# Edits to a minibinder against a Methanomicrobiales DGC domain protein

The target was a DGC domain protein from Methanomicrobiales.

Target sequence: MPIVLITCSGLSNVGRLTEQVGRQILTRRPGRVEWVRAQAGPKAIADAVAEASCVFVLDGCKDCCGSKKADEAGVKPSIRLMATKLGIVKDSRAEVRYDEIEAIQNATDLL

Starting binder sequence: SEERLRRLIRFLRFRPRGAPPLGPEAAELARRVARRLLALRERVAGASPERRREAFEAFLEEVRREAAKIPDAESIYRNLAVVGSIWPHPEPN

All structures and outcomes were computational predictions, and none was confirmed by experiment.

## Tyrosine in place of Phe14

The first variant put tyrosine in place of Phe14, a binder loop residue that lay against the target's Leu86, Ile88, Asp99, Glu100 and Ala103. In the prediction, the edit appeared neutral, and the starting sequence remained the working design. Tyrosine kept only the contacts with target Leu86, Asp99 and Ala103, suggesting that its ring sufficed and its hydroxyl added little.

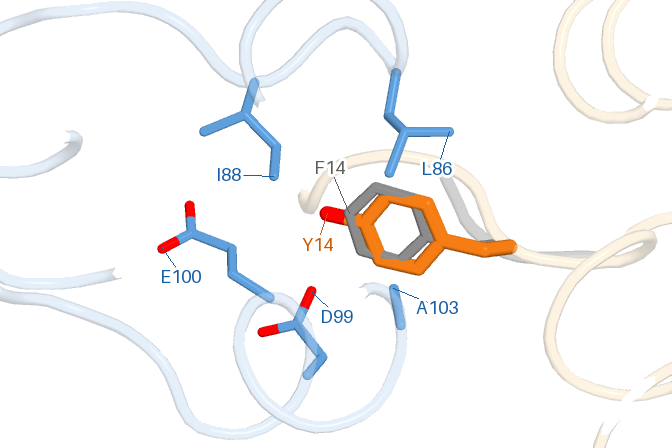
Tyrosine (orange) in place of Phe14 (gray), with target Leu86, Ile88, Asp99, Glu100 and Ala103 in blue. Each close-up shows one of several predicted models, with close polar atoms joined by dashes; the discussion ignores those that don't recur across predictions.

## Tyrosine in place of Phe14, arginine in place of Asn79

The same tyrosine was paired with arginine in place of Asn79, which touched target Leu86 from the binder's fourth helix. In short, predicted binding was worse, and neither edit was kept. No reliable pose emerged. Since tyrosine alone had been neutral, arginine was the likelier cause, perhaps because its charge suited the nonpolar leucine poorly.

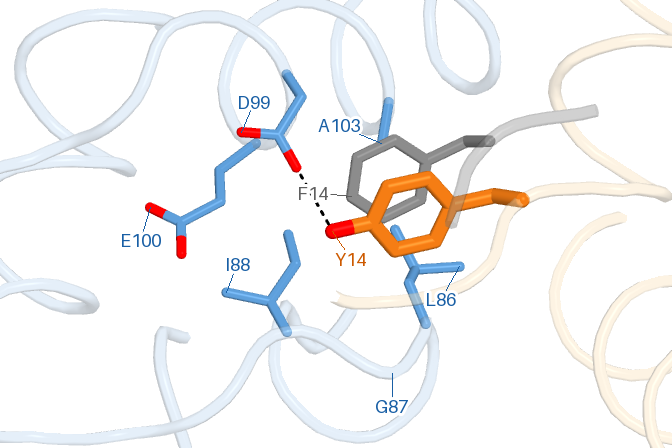
Tyrosine in place of Phe14, with target Leu86, Gly87, Ile88 and Ala103.

## Asparagine in place of Phe11, valine in place of Ile86

Asparagine replaced Phe11, which met target Leu86 and Ala107 from the binder's first helix, and valine replaced Ile86, which met target Ile79 and Leu111 from the fourth. The computed verdict was a loss, and both edits were dropped. The binder could not be placed with confidence. Each edit removed nonpolar surface, so either could have been responsible.

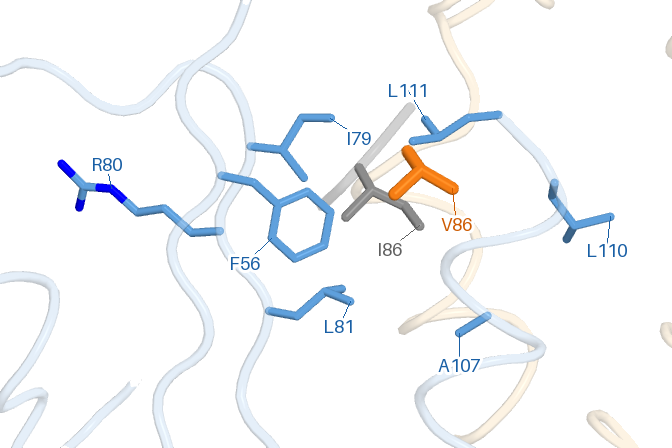
Valine in place of Ile86, with target Ile79, Leu81, Ala107 and Leu111.

## Arginine in place of Glu2, methionine in place of Pro90

The binder received arginine in place of Glu2, in the first helix, and methionine in place of Pro90, in a loop. Neither old residue touched the target consistently. Against the working design, this variant won by a large margin on predicted binding, and both edits were carried forward.

Binder Arg2 found no lasting partner, but Met90 rested on target Leu110. Binder Arg4 also packed against that leucine and hydrogen-bonded to its backbone, a bond that binder Arg41 lost, while binder His89 gained a hydrogen bond to the backbone of target Ser78. A more flexible loop with a longer nonpolar side chain may have helped, although neither edit was tested alone.

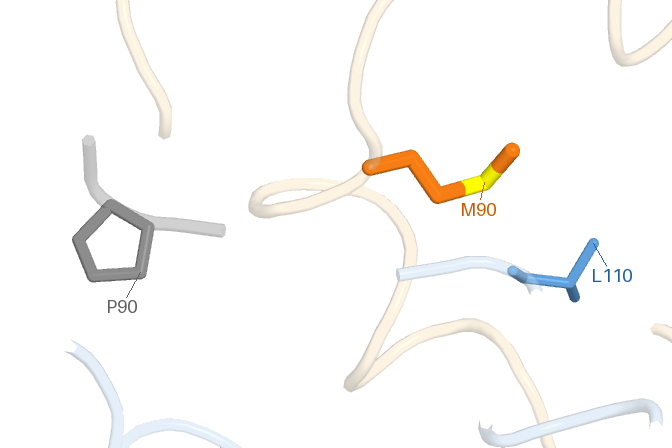
Methionine in place of Pro90 beside target Leu110, with the old binder laid onto the new pose.

## Tryptophan in place of Arg7, asparagine in place of Phe14

Tryptophan replaced the binder's first-helix Arg7, which touched target Asn106 and formed a salt bridge with Asp109, close to the target's Arg28 and Arg29. Asparagine replaced binder Phe14, removing the ring beside target Leu86 and Ile88. Given these edits, the binder was expected to bind far worse, and both were discarded. Its pose was uncertain, but lost ring packing and added bulk were both plausible causes.

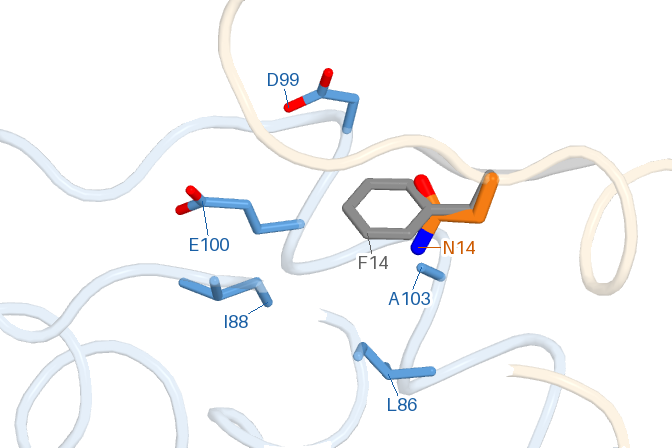
Asparagine in place of Phe14, laid onto the earlier design's pose, with target Leu86, Ile88 and Ala103.

## Glycine in place of Ile86

Glycine replaced the binder's Ile86, which by then lay against target Ile79, Ala107 and Leu111. The edit appeared to compromise modelled binding severely and was not kept. Glycine only grazed target Ile79 and Leu111, and binder His89 lost its packing against the former. Removing the side chain probably left a hydrophobic patch uncovered and may also have loosened the fourth helix.

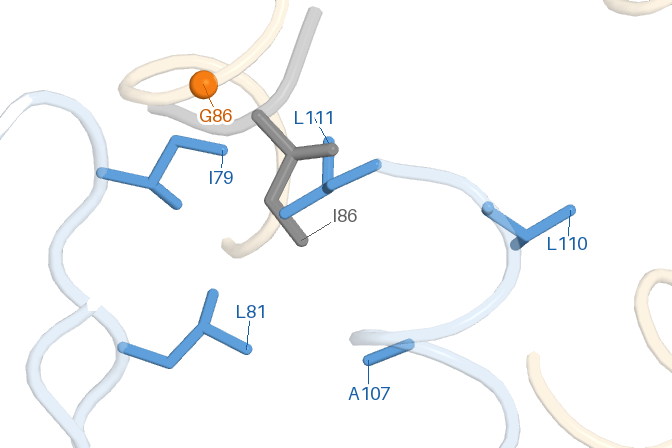
Glycine in place of Ile86, with target Ile79, Ala107 and Leu111.

## Tryptophan in place of Phe14

This variant put tryptophan in place of binder Phe14, which still touched target Leu86, Ile88, Asp99, Glu100 and Ala103. The prediction, in brief, was little change, so phenylalanine stayed. Tryptophan retained most of the packing and hydrogen-bonded to both the backbone and the side chain of target Asp99. The site seemed to accept a larger ring without a net reward for the extra bonds.

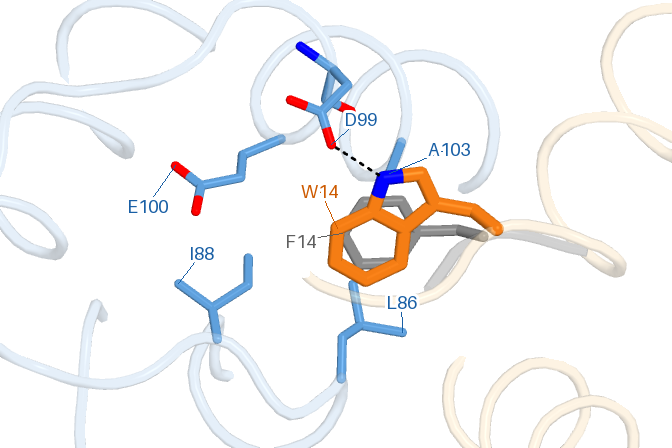
Tryptophan in place of Phe14, with target Leu86, Ile88, Asp99, Glu100 and Ala103.

## Tryptophan in place of Phe11

Tryptophan next replaced binder Phe11, which sat against target Leu86, Ala103 and Ala107. The verdict on predicted binding was a large loss, and the edit was dropped. No dependable pose was obtained. The double ring may have been too large to settle between the binder's first helix and the target's two alanines.

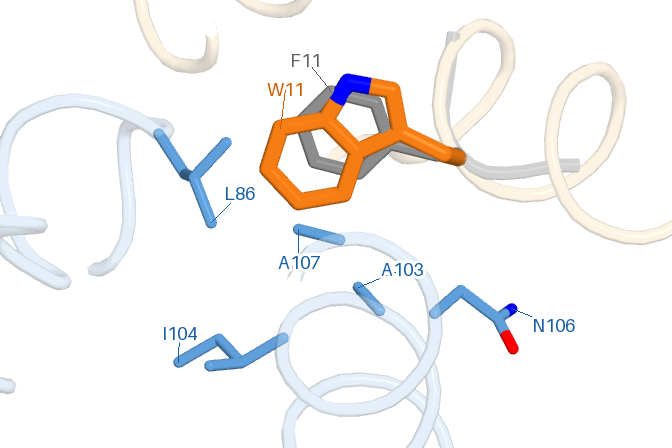
Tryptophan in place of Phe11, with target Leu86, Ala103 and Ala107.

## Alanine in place of Arg7

Alanine in place of binder Arg7 removed the side chain that touched target Asn106 and paired with Asp109. The variant tied with the working design on predicted binding and was not adopted. Alanine still touched target Asn106 and hydrogen-bonded to it through its own backbone. The salt bridge seemed dispensable, perhaps because repulsion from target Arg28 and Arg29 disappeared with it.

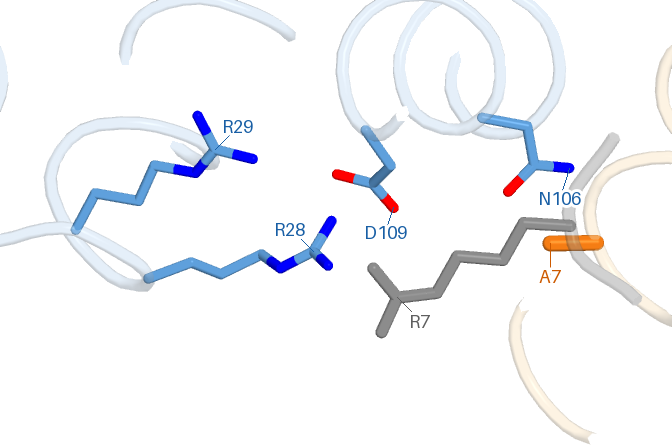
Alanine in place of Arg7, with target Arg28, Arg29, Asn106 and Asp109.

## Methionine in place of Arg78, isoleucine in place of Met90

Methionine replaced the binder's fourth-helix Arg78, which lay on target Leu86 and hydrogen-bonded to its backbone, and isoleucine replaced binder Met90, which touched target Leu110. With these edits the binder was expected to bind less well, and neither was retained. Met78 made no regular contact, whereas Ile90 still reached target Leu110. This pointed to the missing arginine, whose hydrogen bond methionine could not supply, although the edits were not separated.

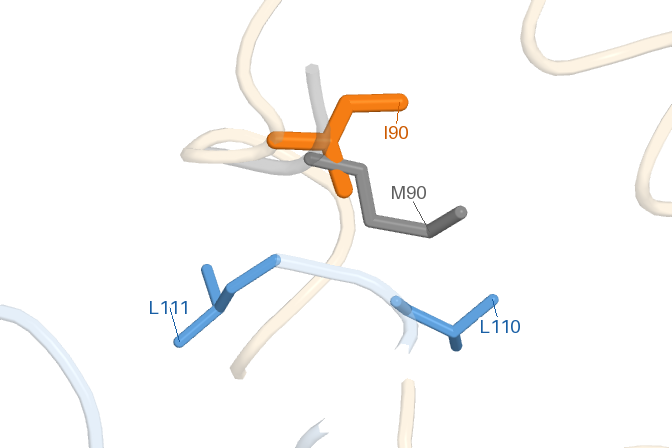
Isoleucine in place of Met90, with target Leu110 and Leu111.

## Glutamate in place of Phe11, threonine in place of Asn79

The binder received glutamate in place of Phe11 and threonine in place of Asn79. Both old residues touched target Leu86, and the phenylalanine also met target Ala103 and Ala107. In the prediction, the pair appeared to weaken binding greatly, and it was set aside. There was no trustworthy pose, but burying a charge against those nonpolar residues would probably have been costly.

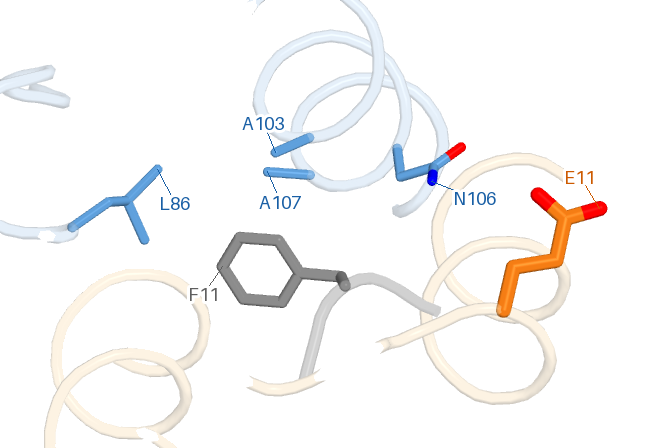
Glutamate in place of Phe11, laid onto the earlier design's pose, with target Leu86, Ala103 and Ala107.

## Leucine in place of Arg7

Leucine replaced binder Arg7, the partner of target Asn106 and Asp109. Put briefly, predicted binding was worse, and arginine stayed. Leucine scarcely reached either target residue. Because alanine had been tolerated, the lost salt bridge was an insufficient explanation; a branched, nonpolar side chain may have fitted this polar surface poorly.

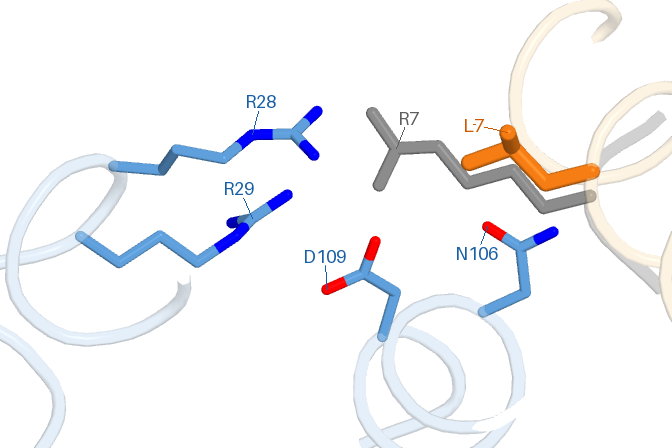
Leucine in place of Arg7, with target Arg28, Arg29, Asn106 and Asp109.

## Tryptophan in place of Phe11, histidine in place of Asn79

Tryptophan in place of Phe11 was combined with histidine in place of Asn79, changing two binder residues that touched target Leu86. The computed result was a large loss, and neither edit was kept. Histidine still met that leucine, but tryptophan lay on target Ala103, Asn106 and Ala107 without reaching it, and binder Phe14 lost it too. The bulky ring, already damaging alone, probably disturbed the packing of both aromatic positions.

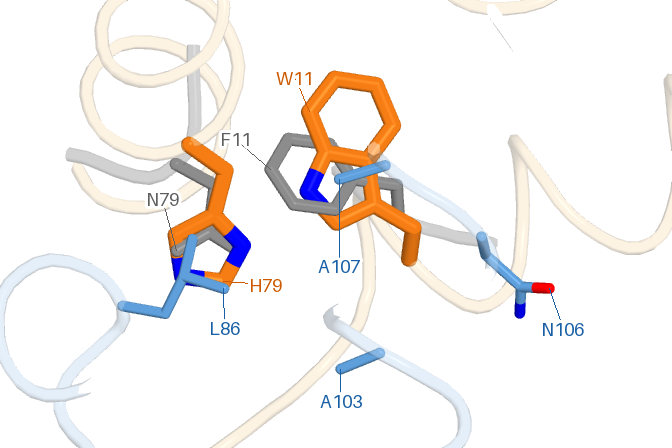
Tryptophan in place of Phe11 and histidine in place of Asn79, with target Leu86, Ala103, Asn106 and Ala107.

## Tyrosine in place of Arg4

Tyrosine replaced the binder's first-helix Arg4, which rested on target Leu110 and hydrogen-bonded to its backbone. Against the working design, the variant drew level on predicted binding and was not carried forward. Tyrosine reproduced both interactions, although binder Val83 and Met90 lost contact with that leucine. A positive charge therefore seemed unnecessary here.

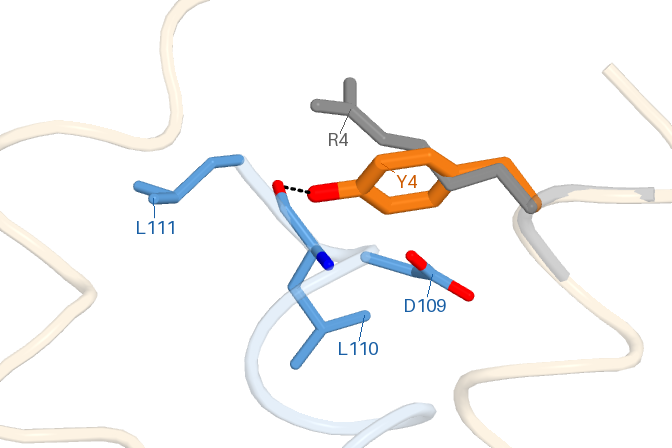
Tyrosine in place of Arg4, with target Asp109, Leu110 and Leu111.

## Leucine in place of both Arg4 and Asn79

Leucines replaced binder Arg4 and Asn79, which contacted target Leu110 and Leu86, respectively. So edited, the binder was expected to bind far worse, and the working design stood. Binder Leu79 kept its predecessor's contact, but Leu4 only brushed target Asp109 and Leu110. The Arg4 contacts had also vanished in neutral variants, so the contacts alone did not explain the decline.

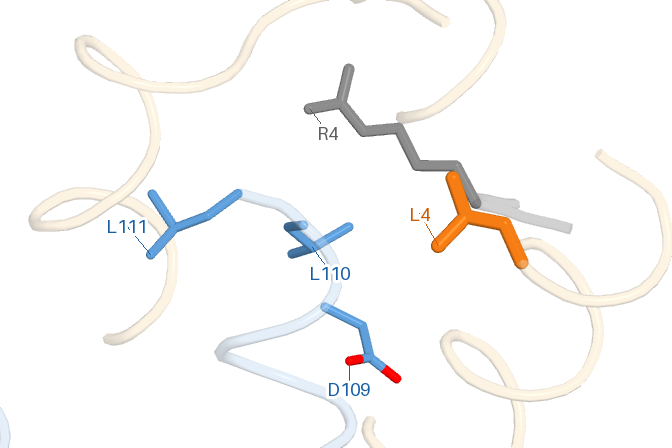
Leucine in place of Arg4, with target Asp109, Leu110 and Leu111.

## Serine in place of Arg10, lysine in place of Glu91

Serine replaced the binder's first-helix Arg10, which by then only grazed target Glu102 and Asn106. Lysine replaced Glu91, a binder loop residue in marginal contact with target Leu110 and Leu111. The pair appeared to improve predicted binding and entered the working design.

Ser10 hydrogen-bonded to target Asn106, and binder Ile86 gained contact with target Leu81, while Lys91 lay near the like charge of target Arg32. The new contacts may have outweighed that repulsion, but neither edit could be credited individually.

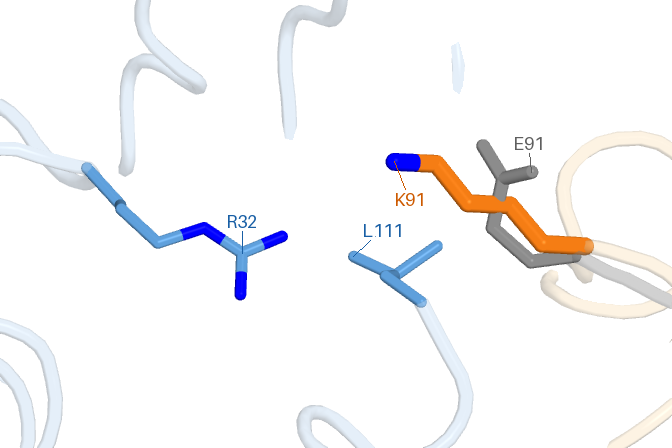
Lysine in place of Glu91, with target Arg32 and Leu111.

## Methionine in place of Phe14

Methionine replaced binder Phe14 amid target Leu86, Ile88, Asp99, Glu100 and Ala103. In sum, modelled binding was far worse, and phenylalanine was retained. The pose could not be established. Since tyrosine and tryptophan had been tolerated, the site probably needed a broad, rigid ring that a flexible hydrophobic chain could not imitate.

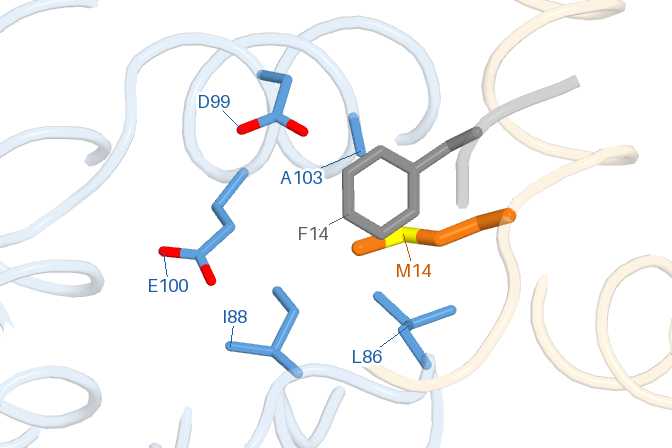
Methionine in place of Phe14, with target Leu86, Ile88, Asp99, Glu100 and Ala103.

## Threonine in place of Ser85

Threonine replaced the binder's fourth-helix Ser85, which hydrogen-bonded to the backbone of target Arg80. The computed verdict was a gain, and the edit was kept. Threonine lost that bond and only skimmed target Ile79 and Arg80. Binder Phe11, Val82 and Lys91 gained contacts with target Ala103, Leu81 and Leu111, respectively, while binder Ile86 left target Leu81. The benefit may thus have come indirectly, through a resettling of the interface.

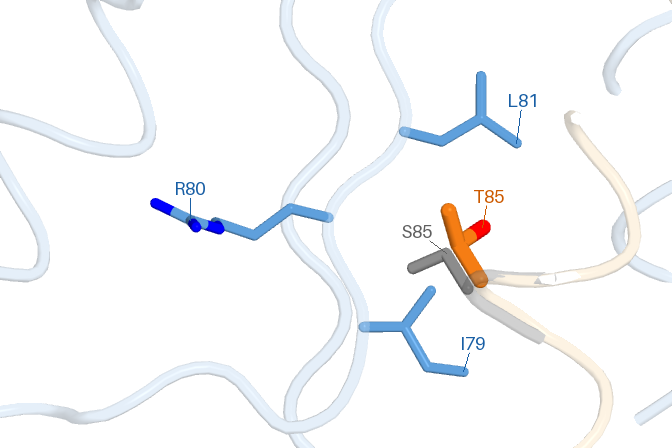
Threonine in place of Ser85, with target Ile79, Arg80 and Leu81.

## The final design and what the predictions favored

The best design carried arginine in place of Glu2, serine in place of Arg10, threonine in place of Ser85, methionine in place of Pro90 and lysine in place of Glu91. It was predicted to bind far better than the starting design, with a confidently modelled interface.

Final binder sequence: SRERLRRLISFLRFRPRGAPPLGPEAAELARRVARRLLALRERVAGASPERRREAFEAFLEEVRREAAKIPDAESIYRNLAVVGTIWPHMKPN

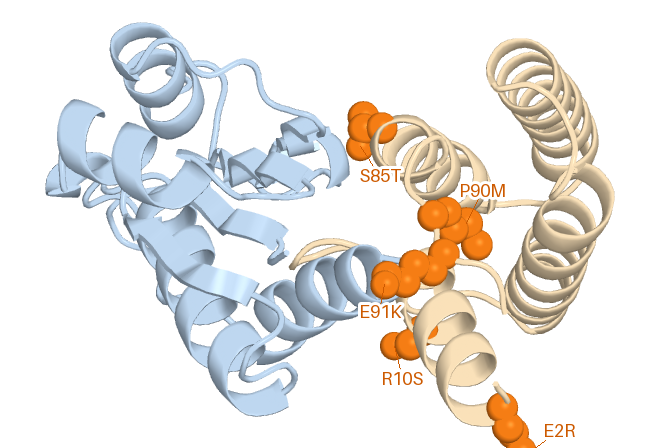
The final complex, with the target in pale blue, the binder in pale orange and the side chains that differ from the start as orange spheres.

The predictions favored well-fitted nonpolar packing at three binder positions. Position 11 did best with phenylalanine against target Leu86, Ala103 and Ala107. Position 14 called for an aromatic ring near target Leu86 and Ala103, and position 86 for a substantial aliphatic side chain, here isoleucine, against target Ala107 and Leu111.

Around these, binder Arg78, Asn79 and Val82 covered target Leu86, while binder Arg4, Leu8, Val83 and Met90 covered target Leu110. The predictions supported keeping binder Arg78 and Asn79, although both were changed only in combination. They also favored binder Thr85 and, as pairs, Arg2 with Met90 and Ser10 with Lys91.

The clearest things to avoid in the binder were tryptophan at position 11, methionine at 14, glycine at 86 and leucine at 7, and paired edits also argued against small polar or acidic residues at the aromatic positions. Individual hydrogen bonds and salt bridges were a less reliable guide to predicted binding than the shape of the nonpolar side chains.